# Designing a minibinder for a Dyella DUF4189 protein

The site on this DUF4189 domain-containing protein, from an unclassified Dyella, posed a mixed chemical problem. Its strands presented aromatic and aliphatic side chains among polar and charged ones, so a 70-residue minibinder had to cover nonpolar surface without stranding hydrogen-bonding groups. All structures and binding effects described here were computed, and none were measured.

Target sequence: MRYLSRWGSIATSNTTQKMGVSFGELSQSIAQRNAMERCASPDCRIDFTYRDQCVAVAWGATYSSMSSAMTVDEASAISMKRCRKKTSDCQIVYTECSPAEQVP

Starting binder: NKKYKGKSEASLQLHNFVRQSKLSKSTKKEARKVLKKFKKTDDLDETLAELKKILAKEGVELDESIVFPQ

Co-folded model of the target and the binder:
Amino acid sequence: MRYLSRWGSIATSNTTQKMGVSFGELSQSIAQRNAMERCASPDCRIDFTYRDQCVAVAWGATYSSMSSAMTVDEASAISMKRCRKKTSDCQIVYTECSPAEQVP
Amino acid sequence: NKKYKGKSEASLQLHNFVRQSKLSKSTKKEARKVLKKFKKTDDLDETLAELKKILAKEGVELDESIVFPQ
Repeated sequence: MRYLSRWGSIATSNTTQKMGVSFGELSQSIAQRNAMERCASPDCRIDFTYRDQCVAVAWGATYSSMSSAMTVDEASAISMKRCRKKTSDCQIVYTECSPAEQVP
Repeated sequence: NKKYKGKSEASLQLHNFVRQSKLSKSTKKEARKVLKKFKKTDDLDETLAELKKILAKEGVELDESIVFPQ
């Protein structure tokens, strides 16, 4: 029984505050390229890349937090805790999973 | 054919739209409450309807194409 890693990534623009995201991709480079493309601004940069896990992004008034863990609930708790330590008005705005894929 | 993006990406795009829009702080907060509820209900049609009403208070029109694949 074999597992293949699956990747996800998040790109962010400081000027538009837009996030581009990817998940379930076959490689890190594909995940990062797709996230950058979806962010779609000249100043986009990769902020977070993960594999075989779930991600959660929290936005607050002056700070954003991104964390990964084996479950959405766990990743969300971590991201919210970090966000609340730094700022007010924190809310989860994105969650996703890129679990490893079992193949024959 | 147009298909909805997944729930998580649709939620993110709606959050992006609200953050970028010229809206008062109170209206943004109201819109974010609707988006928080969407996370629990997974009802995109209701969420779009509620969000449209909120945005219309300040003359902002929701671009529903942001929740469809390009």

Each candidate was made from the reference, the best design up to that point, and compared with it. Mutated residues always belong to the binder.

## Histidine 15 to glutamine, arginine 32 to tyrosine

His15, in the first helix, packed against target Val93. Arg32, in the second, formed a salt bridge with target Asp89, lay against Gln91 and hydrogen-bonded to it through the backbone. The double mutant ranked worse. It could not be placed reliably, and neither mutation could be blamed separately.

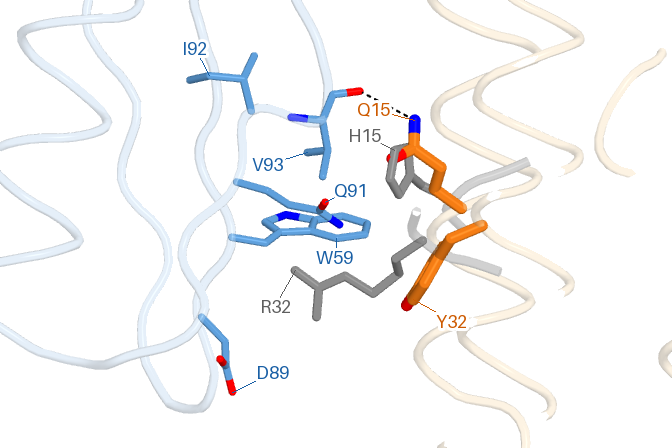
Histidine 15 to glutamine and arginine 32 to tyrosine near target Asp89, Gln91 and Val93, with old side chains gray, new ones orange and target residues blue. Here and below, any dashes link polar atoms that lie close in one sampled model; some don't hold up in repeat predictions, and the text doesn't count them.

## Leucine 35 to proline, lysine 36 to arginine

In the second helix, Leu35 had no consistent partner and Lys36 grazed target Gln91. Predicted binding was about the same. Arg36 hydrogen-bonded to Gln91, while Pro35 made no steady contact. Proline usually strains a helix, so opposing effects may have cancelled.

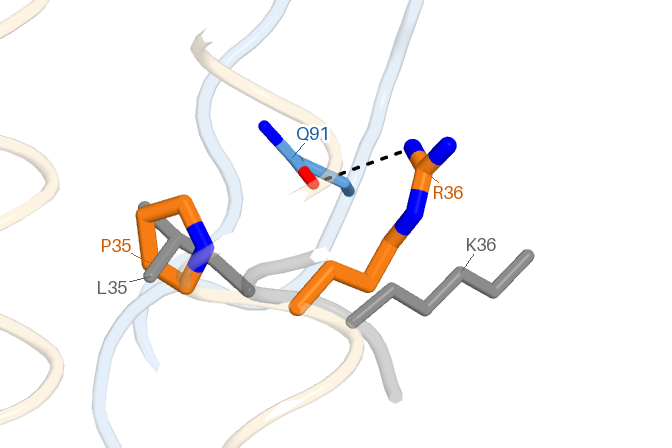
Leucine 35 to proline and lysine 36 to arginine, with target Gln91.

## Histidine 15 to isoleucine

This time His15, resting on target Val93, was changed alone. The modelled interaction got far weaker, and no dependable pose emerged. A purely hydrocarbon side chain may have suited this spot poorly despite the neighbouring valine, but there were no contacts to confirm that.

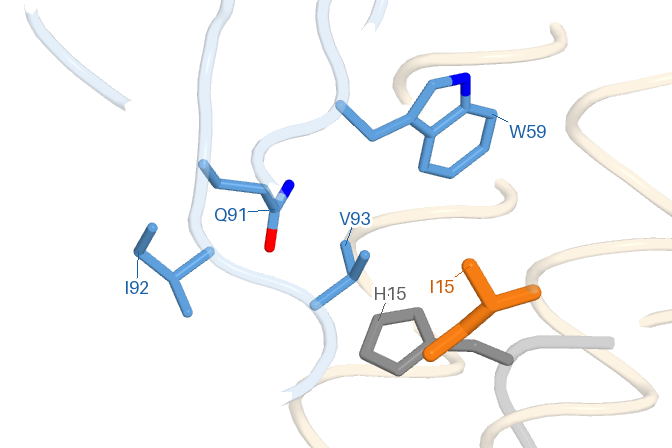
Histidine 15 to isoleucine, with target Trp59, Gln91, Ile92 and Val93.

## Serine 8 to isoleucine, arginine 32 and leucine 35 to phenylalanine

Ser8, in the first helix, touched target Tyr94 and hydrogen-bonded to the Thr95 backbone. Arg32 paired with target Asp89, and Leu35 had no regular partner. The ranking hardly moved. Ile8 packed against target Val21 and Tyr94, Phe32 stayed against Gln91, and Phe35 found no partner. Binder Glu9 gained contacts, including a hydrogen bond to the target's Val21 backbone, perhaps offsetting the lost polar bonds.

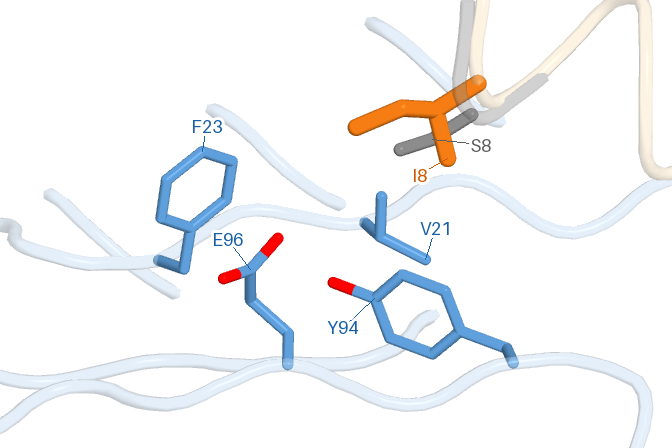
Serine 8 to isoleucine near target Val21 and Tyr94, with the old binder laid onto the new pose.

## Lysine 36 to serine

Lys36 made only glancing contact with target Gln91. Shortening it left predicted affinity essentially unchanged. Ser36 brushed the same residue, suggesting that the lysine's length and charge had contributed little.

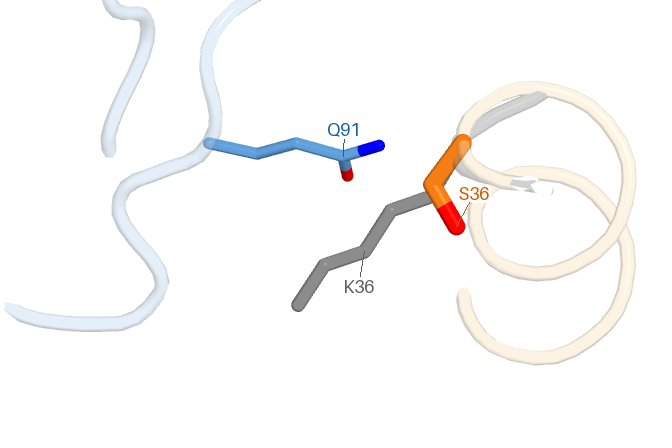
Lysine 36 to serine, with target Gln91.

## Asparagine 16 to phenylalanine, lysine 39 to glutamine

Asn16, in the first helix, lay against target Lys18, while Lys39, in the second, skimmed Ile92. Together the mutations were expected to enhance affinity, and this candidate became the reference. Phe16 covered target Thr16, Gln17, Lys18 and Trp59, plausibly because a flat ring suits both tryptophan and the carbon stems of polar side chains. Gln39 and binder Ser11 hydrogen-bonded to the target backbone at Ile92 and Val93, respectively, so the credit could not be assigned to the ring alone.

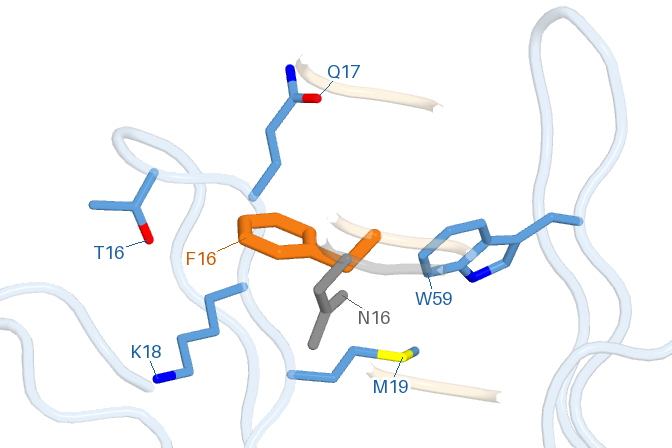
Asparagine 16 to phenylalanine, with target Thr16, Gln17, Lys18 and Trp59.

## Lysine 3 to arginine

Lys3 sat in a loop without lasting target contact. The candidate ranked level with the reference. Arg3 kept the charge and likewise found no partner, although binder Arg32 picked up packing against target Gln91.

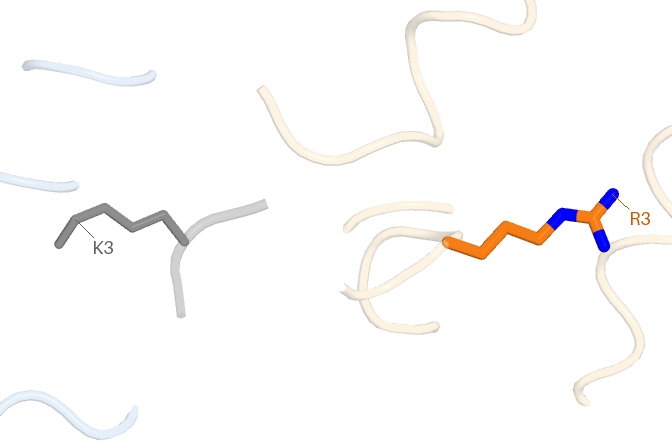
Lysine 3 to arginine, with the old binder laid onto the new pose and no target residue close enough to draw.

## Arginine 19 to glutamate

Arg19, in the first helix, rested on target Trp59. Reversing its charge weakened predicted binding. Glu19 still touched Trp59, but the binder shifted, and its His15 and Arg32 lost contacts with target Gln91. A carboxylate may have been a poor neighbour for the electron-rich tryptophan ring.

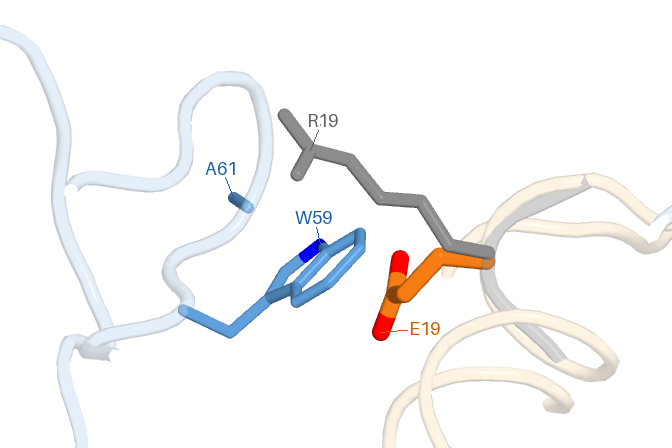
Arginine 19 to glutamate near target Trp59 and Ala61, with the old binder laid onto the new pose.

## Glutamine 20 to threonine

Gln20, also in the first helix, just reached target Thr16 and Gln17. The modelled interaction held steady. Thr20 packed against Gln17 and hydrogen-bonded to it in a shifted pose, but these and other new contacts brought no net advantage.

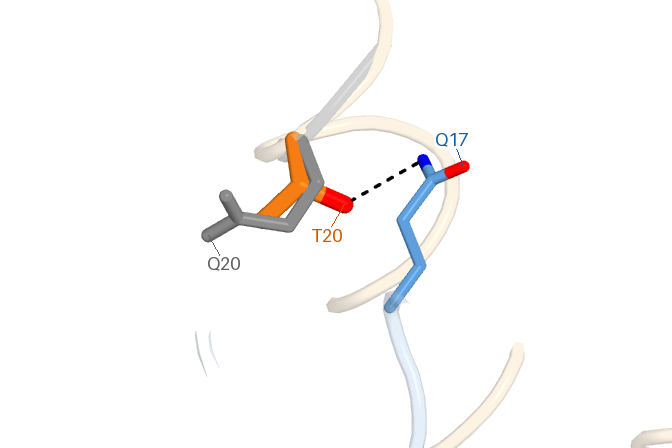
Glutamine 20 to threonine near target Gln17, with the old binder laid onto the new pose.

## Proline 69 to valine

Pro69, in the terminal loop, had no persistent target contact. The valine candidate ranked better and was carried forward. Val69 had none either, but binder Leu12 gained a backbone-to-backbone hydrogen bond with target Val93. Any effect was presumably indirect, and the contacts did not reveal its route.

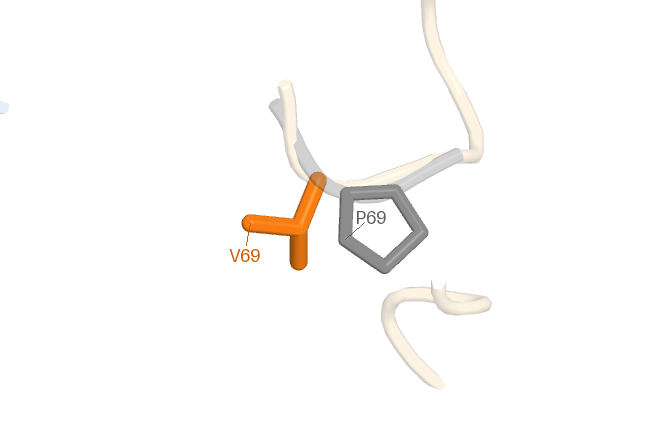
Proline 69 to valine, with no target residue close enough to draw.

## Phenylalanine 16 to serine

Phe16 lay across target Gln17, Lys18 and Trp59. Removing its ring was expected to reduce affinity. Ser16 scarcely reached Gln17 and Trp59, and the backbone bond from binder Leu12 to target Val93 disappeared. This single mutation supported a need for broad packing at position 16.

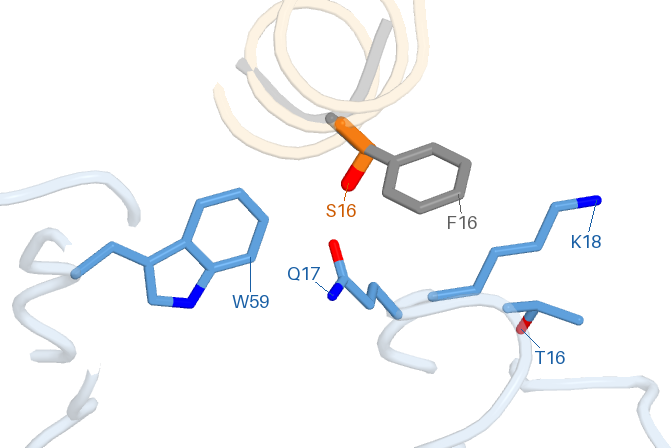
Phenylalanine 16 to serine, with target Gln17, Lys18 and Trp59.

## Arginine 19 to asparagine

Arg19 was still packed against target Trp59. With asparagine, predicted binding neither rose nor fell appreciably. Asn19 kept that contact, while binder Leu12 traded target Val21 for Val57 and lost its bond to Val93. Positive charge thus seemed dispensable, and glutamate's drawback was more likely its negative charge.

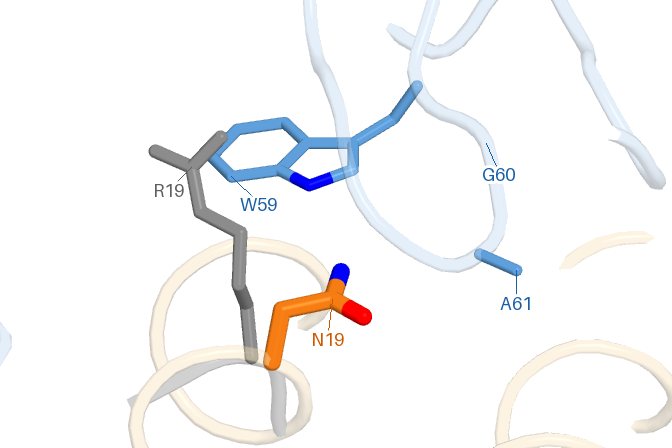
Arginine 19 to asparagine near target Trp59, with the old binder laid onto the new pose.

## Glutamate 9 to arginine

Glu9, in the first helix, leaned on target Val21. The modelled interaction got stronger, making this candidate the reference. Arg9 still touched Val21, but the pose moved: binder Lys7 settled against target Ile92, Val93 and Tyr94, while binder Ser8 let go of Tyr94 and Thr95. The gain may have come from this reseating, since the arginine formed no salt bridge.

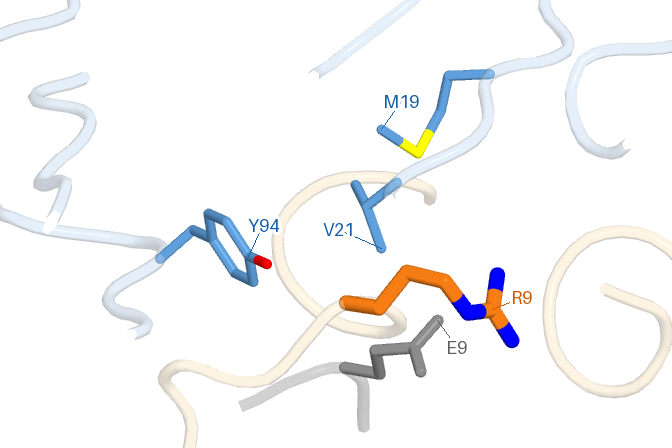
Glutamate 9 to arginine, with target Met19, Val21 and Tyr94.

## Glycine 6 to aspartate, arginine 9 to glutamate, glutamine 20 to glycine

Gly6, in a loop, grazed target Val93. Arg9 touched target Val21, and Gln20 packed against Gln17 and hydrogen-bonded to Asn14. Predicted binding was stronger, and all three mutations were kept.

The restored Glu9 lay against target Met19 and Val21, Gly20 hardly touched Gln17, and Asp6 sat near the like-charged Glu96. Binder Ser8 regained its contacts as Lys7 lost its own, and binder Arg19 hydrogen-bonded to target Ser64. Those gains may have outweighed any repulsion, but no mutation could be credited individually.

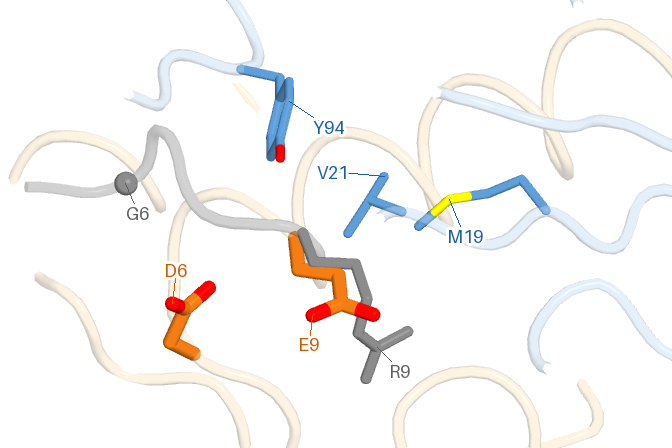
Arginine 9 to glutamate and glycine 6 to aspartate, with target Met19, Val21 and Tyr94.

## Lysine 36 to arginine

Lys36 now packed against target Gln91. Arginine made no clear difference to the ranking. It kept that contact and added a salt bridge to target Asp89, perhaps of little value because binder Arg32 already paired with that carboxylate.

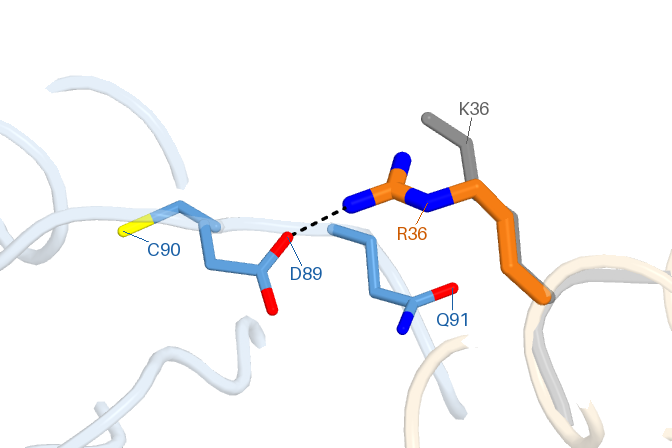
Lysine 36 to arginine, with target Asp89 and Gln91.

## Serine 8 to glycine, histidine 15 to threonine

Ser8 engaged target Tyr94 and the Thr95 backbone, while His15 touched Trp59 and Val93. Expected affinity stayed about level. Gly8 made only faint contact, but Thr15 retained both partners, and binder Val18 reached target Trp59. Histidine was therefore replaceable here. Threonine's smaller size or hydroxyl might explain its contrast with isoleucine, though the surrounding sequence also differed.

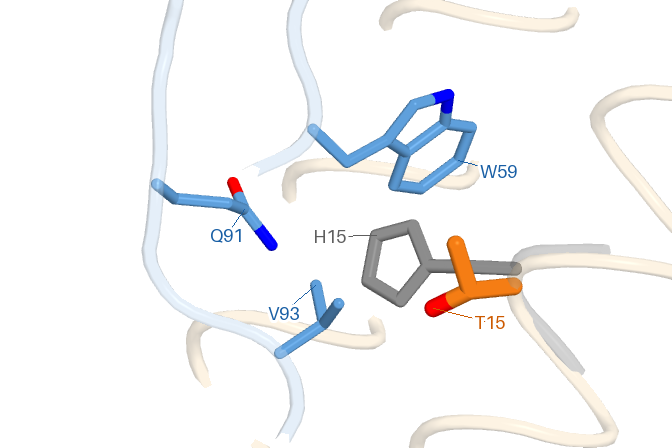
Histidine 15 to threonine, with target Trp59, Gln91 and Val93.

## Glutamine 13 to glutamate, phenylalanine 16 to glutamine

Gln13, in the first helix, hydrogen-bonded to the target backbone at Gln17 and Met19 and packed against Met19. Phe16 spanned target Thr12, Ser13, Gln17, Lys18 and Trp59. Predicted binding was far weaker. In a shifted pose, Glu13 merely brushed Lys18, and Gln16 retained only Lys18 and Trp59. Both mutations plausibly contributed, since a carboxylate cannot donate hydrogen bonds as an amide does, and glutamine lacks the ring's breadth.

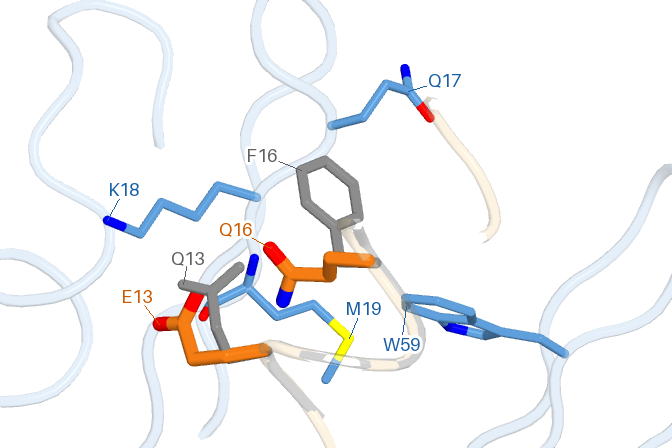
Glutamine 13 to glutamate and phenylalanine 16 to glutamine near target Gln17, Lys18, Met19 and Trp59, with the old binder laid onto the new pose.

## Arginine 32 to leucine

Arg32 touched target Ala61 and formed its salt bridge with Asp89. The leucine candidate ranked worse. Leu32 held no steady contact, and binder Phe16 lost much of its packing. Because phenylalanine had been tolerated at position 32 alongside other mutations, lost reach may have mattered as well as lost charge.

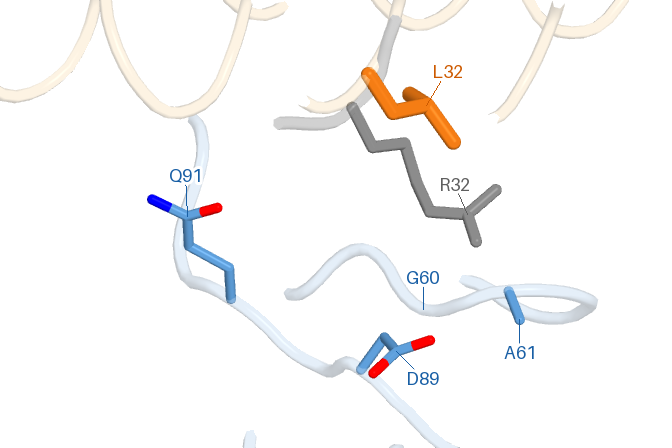
Arginine 32 to leucine, with target Ala61, Asp89 and Gln91.

## The resulting design

The best design ranked far better than the start and had a confidently predicted interface. It carried Asp6, Phe16, Gly20, Gln39 and Val69, with position 9 back at glutamate.

Final binder: NKKYKDKSEASLQLHFFVRGSKLSKSTKKEARKVLKKFQKTDDLDETLAELKKILAKEGVELDESIVFVQ

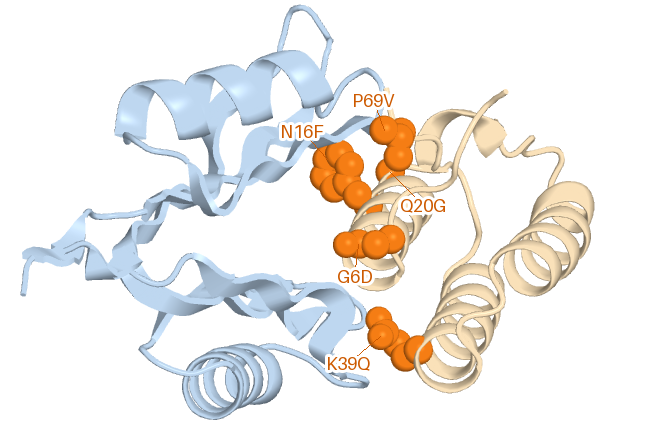
The final complex, with the target pale blue, the binder pale orange and side chains that differ from the start as orange spheres.

## What the target wanted

The predictions favored a first helix that combined nonpolar packing with hydrogen bonds to the target backbone. A broad aromatic at binder position 16 had the clearest support, covering target Gln17, Lys18 and Trp59. Binder Leu12, never mutated, supplied aliphatic packing against target Met19, Val57, Trp59 and Tyr94. The binder's Ser8, Ser11 and Gln13 provided backbone hydrogen bonds, although Ser8 was replaceable in combination with other mutations.

Binder position 15 accommodated histidine or, in one double mutant, threonine against target Val93. Position 19 accepted arginine or asparagine against target Trp59. On the second helix, the models favored keeping Arg32 opposite target Asp89, while position 36 was permissive.

The predictions argued against isoleucine at 15, serine at 16, glutamate at 19, leucine at 32, and glutamate at 13 combined with glutamine at 16. They also cautioned against chasing extra polar contacts, which at binder positions 20 and 36 left predicted binding unchanged.